# A nanobody against a clostridial Stage 0 sporulation protein A homolog

The target, a Stage 0 sporulation protein A homolog from Clostridia: MEIIICDDNLSERSLMVDYILKWASEKHLEIQINTCKDWMELAAALEGREWDIVIVSLDGVRGLDTASSAQPLSRRLIWISDLDFGVQAYRMCVSYFFMKPVSCQKMQRALECALKGQGTT

The starting nanobody: QVQLVESVGGLVQPGDSLRLSCAASGPEFSKQSVAWFRQVPGKEREFVSHISYTGSTKYADSVEGRFTISRDSAKRTVYLQMNTLAPEDTAAYYCAARISVGSTKLGPEDFQSWGQGTLVTVSS

This is the structural model for those sequences.
């Protein structure tokens, strides 16, 4: 299972990697995680291959723009924002949306909901 | 994405030692597992050594006992100490990295980030 995280907050991105590694180990899942910092890098990664989960965790309108652009290219998009974009996330049919701060419990819930939904909700 | 830079290789005599380094950029280094691969022209890349982010090591049978992989978190660098070098060790050496758990696969296709490679020549 291939996961990519787009986040320019390096401390936060490192925590998300830790939470995902812990979740996968507890669930006995084989995963690989890649990271990028912005839309330019994310777009290149999406063009090159398919990802099982795409996580966008950029703040504010940059996050909205990036999630909007990534959604049609993603099997499952998890969108994490400092702002309440819940209505926009619903309209875009993202696999899961939640507000920062990121916690282990929030990340695990998002991963499980996104995989159960198979990117169709 | 992680960027990887290998040290300069070299030309050595049989029985000599050489240490390669792989410097990894980015704050996720502490989560990176790193492998060394080598390639002789006209052949596929073959596994040499792996170190997990927790420090567990694995070696190809052909190098076990002669090669040692290690990491230095402060320098964000992985080392391959190559002892008792022989002509059959002549190859281009590549470091590769991933953030993964649960995988025991150590093929070239199982790694996404690669260095540019460095040539090691052991004269015959």

The site on the target has a helix face carrying Arg13, Ser14, Val17, Asp18 and Leu21, a loop from His28 to Glu30, and a strand from Ile31 to Thr35. The binder's CDR1 loop meets the helix, while its CDR3 pairs with the strand, backbone to backbone. Numbering is sequential along each chain and follows no antibody scheme.

All structures and binding effects here are computed predictions, and none has been measured. Each design adds swaps to the best so far, called the working design, and is compared with it.

## The rim of the site

What does V101F/Q112R do? Binder Val101 rests against target Leu21 and Ile31, and binder Gln112 hydrogen-bonds to target Arg49. Predicted binding is about the same, so the starting sequence remains the working design. Phe101 keeps the backbone bond to target Ile31 but shifts its packing to Ala24 and Ser25. Arg112 forms a salt bridge with target Glu2 while sitting near the positive Arg49. Gains and losses may cancel.

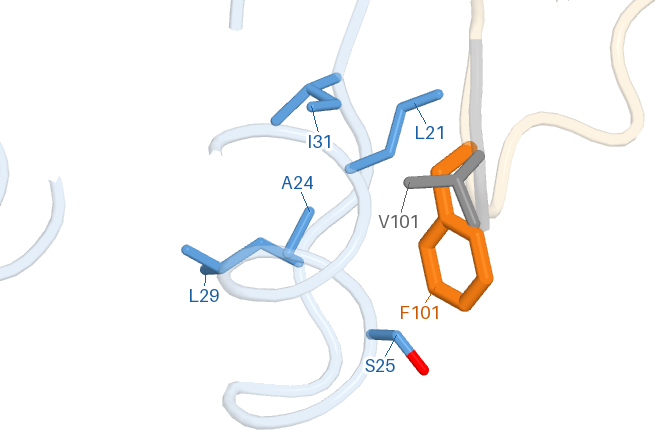
V101F is shown with the old side chain gray, the new one orange, and target residues including Leu21, Ala24, Ser25 and Ile31 blue. Dashes in these pictures mark polar contacts in a single prediction; the text goes by what most predictions agree on, which may be fewer bonds.

How does E28D/G102S fare? Binder Glu28 forms a salt bridge with target Arg13, and binder Gly102 grazes target Leu29 and Glu30. The design ranks worse and is dropped. Its placement on the target is uncertain, so new contacts cannot be read, though the shorter aspartate may struggle to reach Arg13.

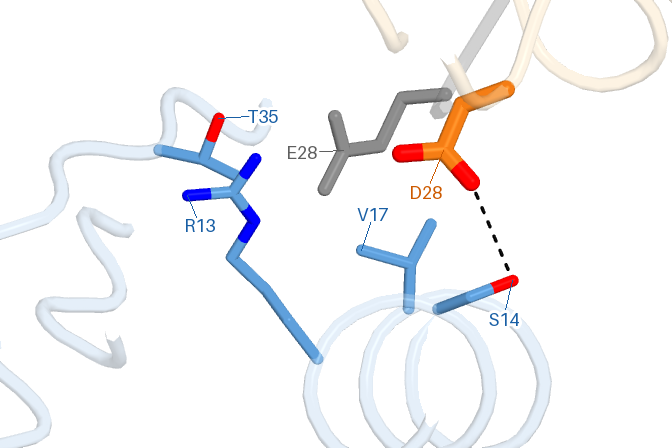
E28D appears beside target Arg13, Ser14, Val17 and Thr35.

## The helix face and the adjoining loop

What follows from K31Y/G102S/D110Y? Binder Lys31 lies on target Val17 and pairs with Asp18. Binder Gly102 and Asp110 only brush the target's loop and Gln32, respectively. The modelled interaction gets stronger, and this becomes the working design. Tyr31 gives up the salt bridge and covers target Val17, Asp18 and Leu21, and binder Tyr53 now meets Leu21 too. Binder Ser102 and Thr104 hydrogen-bond to target Glu30, while Tyr110 hardly engages. Covering the helix's hydrophobic patch and bonding to the loop could both contribute.

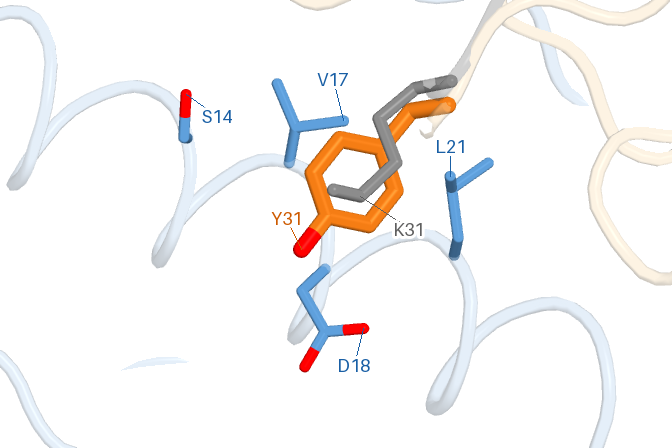
K31Y faces target Ser14, Val17, Asp18 and Leu21.

What happens with Y31D/S100D/S103P? In the binder, Tyr31 covers the helix patch, Ser100 bonds to the backbone of target Ile31 and touches Gln32, and Ser103 skims target Glu30. This is expected to be a much weaker binder and is discarded. No reliable pose emerges. Aspartate near target Asp18 may be repelled, a charge beside the strand may be costly, and proline may distort CDR3.

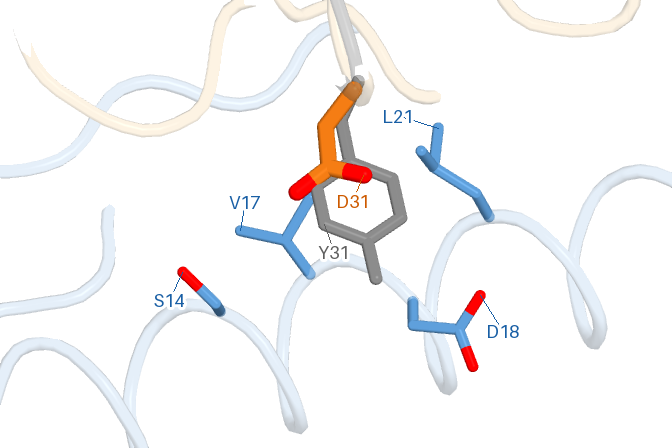
Y31D is overlaid on the earlier design's pose, near target Val17, Asp18 and Leu21.

Where does Y31H/Y53R rank? Both binder tyrosines touch target Leu21, and Tyr31 also spans Val17 and Asp18. It ranks worse, so the tyrosines stay. His31 keeps those neighbours and adds target Ser14, and Arg53 still reaches Leu21. Contacts alone do not explain the drop, but more polar side chains may cover a hydrophobic patch less well.

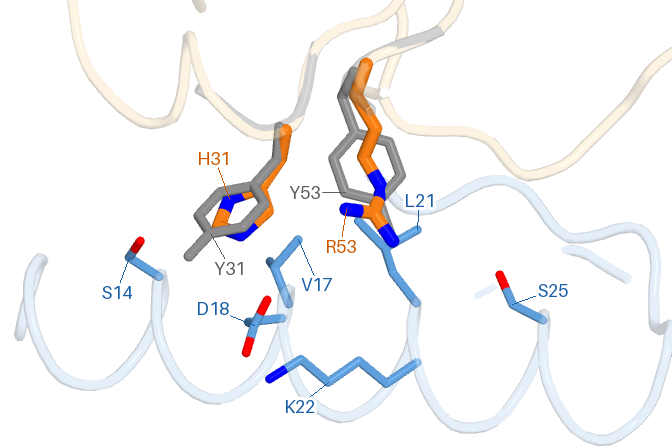
Y31H/Y53R is drawn along target Val17, Asp18, Leu21, Lys22 and Ser25.

What is the effect of E28D/S102G? Binder Glu28 pairs with target Arg13, and binder Ser102 bonds to target Glu30. The swaps are expected to reduce affinity and are not kept. Asp28 bonds to target Ser14 in place of the salt bridge, Gly102 makes no bond to Glu30, and binder Ser100 loses its bond to the strand. Any of these losses could matter.

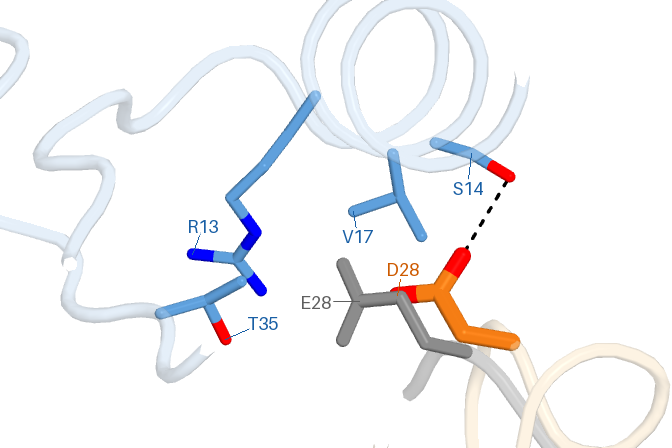
E28D is seen with target Arg13, Ser14, Val17 and Thr35.

How does Y31F/S102N compare? Binder Tyr31 sits over target Val17, Asp18 and Leu21, while binder Ser102 holds target Glu30. Predicted binding is stronger, and both swaps enter the working design. Phe31 adds contact with target Ser14. Asn102 bonds to the backbone of target Leu29 and leans on Glu30, although binder Ser100 loses its strand bond. A less polar ring may suit the helix, an amide may suit the loop, or both.

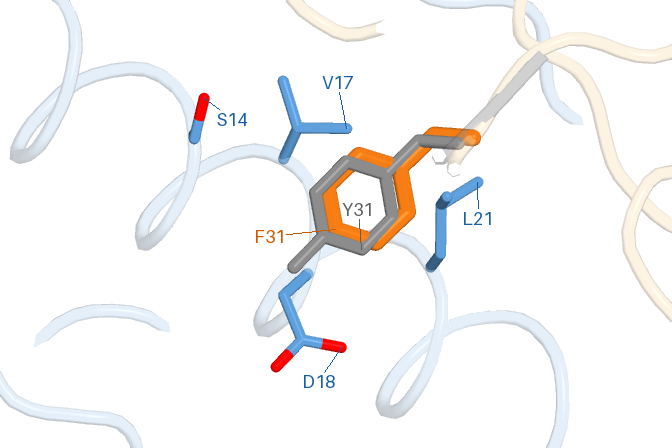
Y31F lies opposite target Ser14, Val17, Asp18 and Leu21.

What comes of F31H/N102G? Binder Phe31 spans the target helix from Ser14 to Leu21, and binder Asn102 bonds to target Leu29. The modelled interaction gets weaker, so the working design stands. His31 misses Ser14, and Gly102 has no side chain to bond with the loop. Each residue has appeared in an earlier losing design, which suggests a poorer fit, though neither is tested alone.

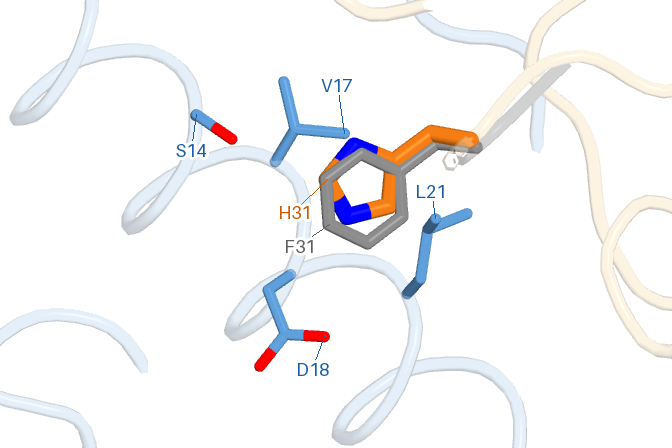
F31H is shown against target Ser14, Val17, Asp18 and Leu21.

## CDR2 and the flanks of CDR3

What does Y53W/R98F change? Binder Tyr53 contacts target Leu21, and binder Arg98 lies along target Gln32. Predicted binding is far weaker, and neither swap is kept. The complex has no dependable arrangement to inspect. Tryptophan may be too bulky, or phenylalanine a poor partner for the polar glutamine.

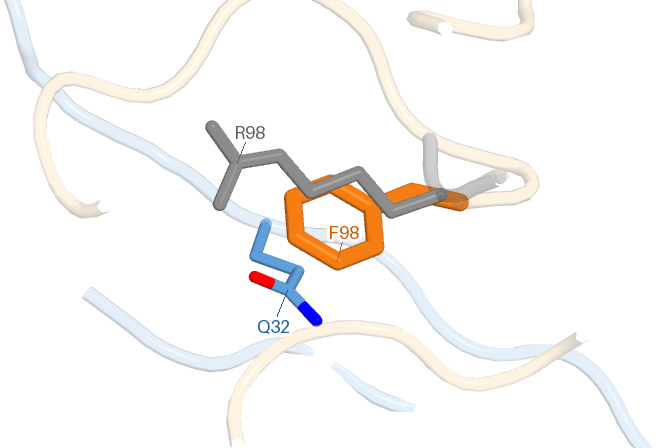
R98F is placed on the earlier design's pose beside target Gln32.

What about L106Y/Y110D? Binder Leu106 has no lasting contact with the target, and binder Tyr110 by now makes a backbone hydrogen bond with target Gln32. The pair is expected to enhance affinity and joins the working design. Tyr106 likewise makes no consistent contact, and the restored Asp110 only grazes Gln32. Binder Thr104 settles against target Glu30 as binder Ser103 lets go. These contacts do not explain the gain, which might come from the shape of CDR3.

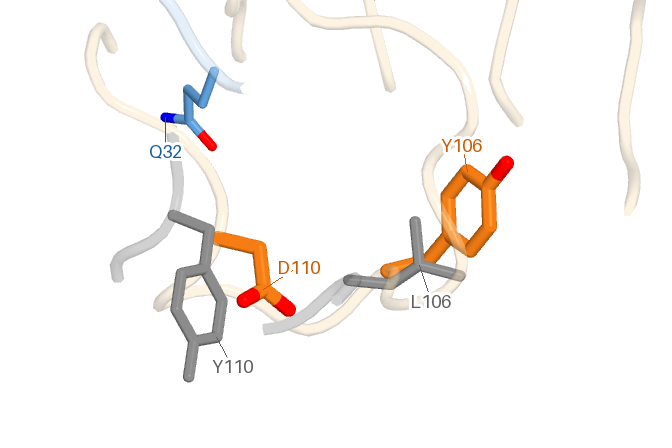
L106Y/Y110D is drawn with target Gln32.

## The paired strand and its neighbours

How does Y53H/V101N turn out? Binder Tyr53 and Val101 share target Leu21, and the valine also touches target Ala24 and pairs with the backbone of Ile31. The design ranks far worse and is set aside. No trustworthy pose is found. Both swaps put more polar groups at a hydrophobic surface, a plausible cause.

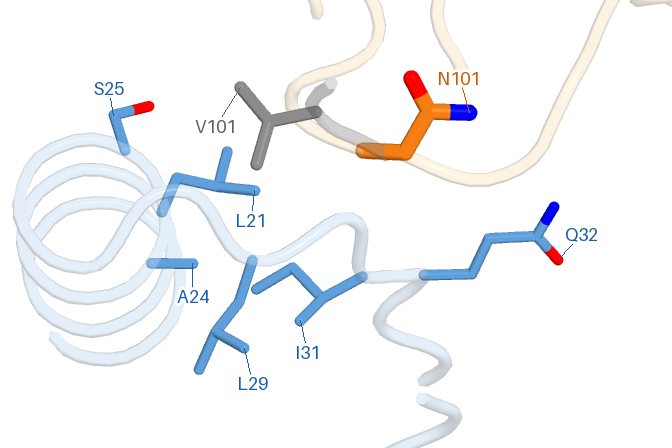
V101N appears among target Leu21, Ala24, Ser25 and Ile31.

What results from F31M/Y53W/S100T? Binder Phe31 and Tyr53 cover the helix, and binder Ser100 rests on target Gln32. The modelled interaction gets much weaker, and the swaps are dropped. Met31 and Trp53 keep the same partners, and Thr100 bonds to the backbone of target Ile31, so the contacts leave the loss unexplained. Side-chain shape may matter more than which residues are touched.

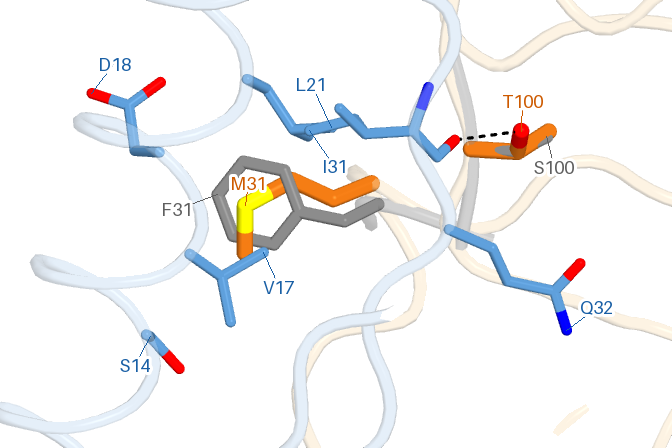
F31M/S100T is shown with target Val17, Asp18, Leu21, Ile31 and Gln32.

Where does E28D/I99E/S100F land? Binder Glu28 engages target Arg13 and Thr35. Binder Ile99 nestles against target Leu21 and Ile33, pairing with the latter's backbone, and binder Ser100 touches target Gln32. This is expected to be a far weaker binder and is not carried forward. Its pose is unresolved. Burying a charge at position 99 is a likely cost, though the other swaps may add to it.

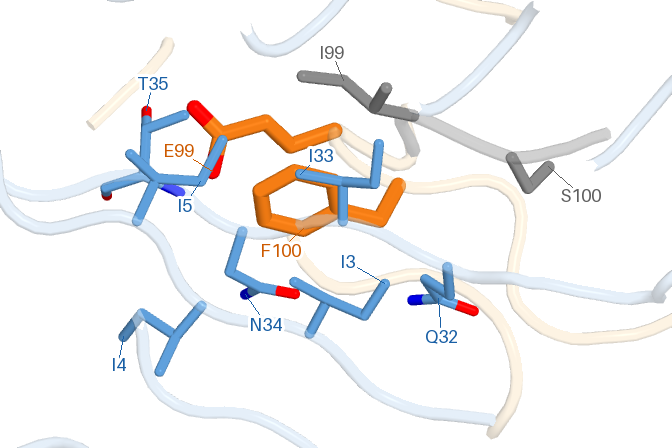
I99E/S100F is superimposed on the earlier design's pose, near target Gln32, Ile33, Asn34 and Thr35.

What does N102Q/D110N bring? Binder Asn102 bonds to the backbone of target Leu29, and binder Asp110 scarcely meets target Gln32. The swaps are expected to reduce affinity greatly, leaving the working design unchanged. Gln102 lies across target His28, Leu29 and Glu30 without that bond, and binder Arg98 and Thr104 lose their packing. The longer amide may overshoot, or the charge of Asp110 may help organize CDR3.

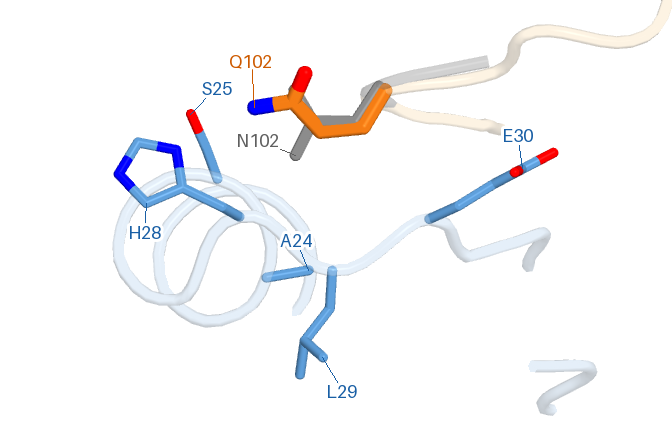
N102Q sits beside target His28, Leu29 and Glu30.

How does Y53N/I99G/S100D perform? Binder Tyr53 and Ile99 both meet target Leu21, Ile99 also holds target Ile33, and binder Ser100 lies against target Gln32. Predicted binding is much weaker, and the design is rejected. It cannot be placed with confidence. Removing two large packing side chains probably uncovers the hydrophobic patch, and glycine may loosen the strand pairing.

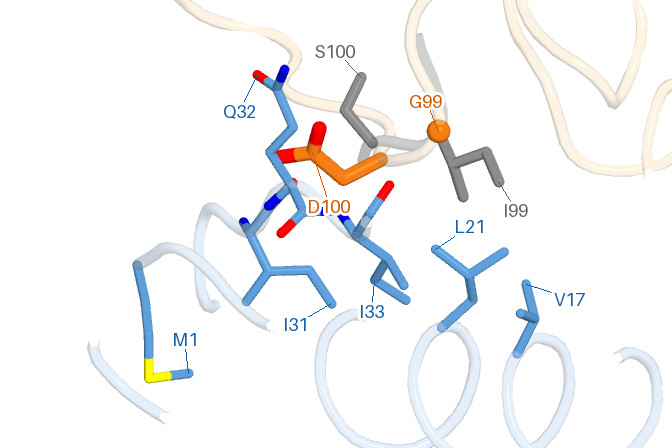
I99G/S100D is laid over the earlier design's pose, with target Val17, Leu21, Ile31, Gln32 and Ile33.

## The whole interface

The best design overall is the one produced by L106Y/Y110D: QVQLVESVGGLVQPGDSLRLSCAASGPEFSFQSVAWFRQVPGKEREFVSHISYTGSTKYADSVEGRFTISRDSAKRTVYLQMNTLAPEDTAAYYCAARISVNSTKYGPEDFQSWGQGTLVTVSS

It differs from the start by K31F/G102N/L106Y and ranks far better, with a confidently predicted interface.

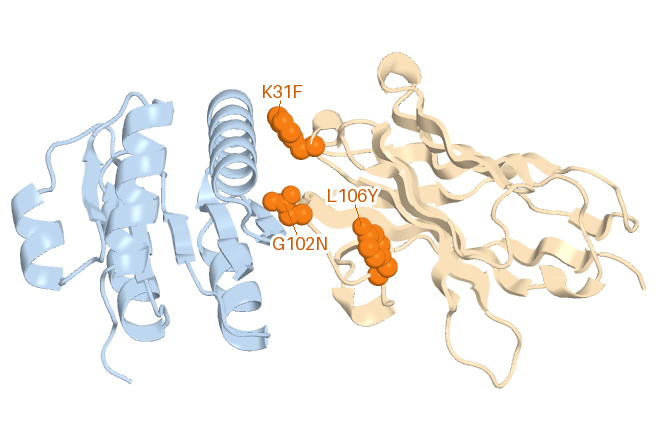
The final complex shows the target in pale blue and the binder in pale orange, with side chains that differ from the start as orange spheres.

Swaps always come in groups here, so preferences at single positions are inferences. The predictions favor a hydrophobic cluster around target Leu21, built from binder Phe31, Tyr53, Ile99 and Val101. The last two also pair with the backbone of target Ile33 and Ile31.

Around that core, they favor polar side chains of suitable length. In the binder, Glu28 reaches target Arg13, Asn102 bonds to the backbone of target Leu29, Thr104 bonds to target Glu30, and Arg98, Ser100 and Gln112 line target Gln32. Binder Tyr106 and Asp110 are favored together despite little direct contact.

The predictions argue against designs that shorten binder Glu28, put histidine, aspartate or methionine at 31, replace Tyr53 or Ser100, remove the hydrophobic side chain at 99 or 101, or put glycine or glutamine at 102.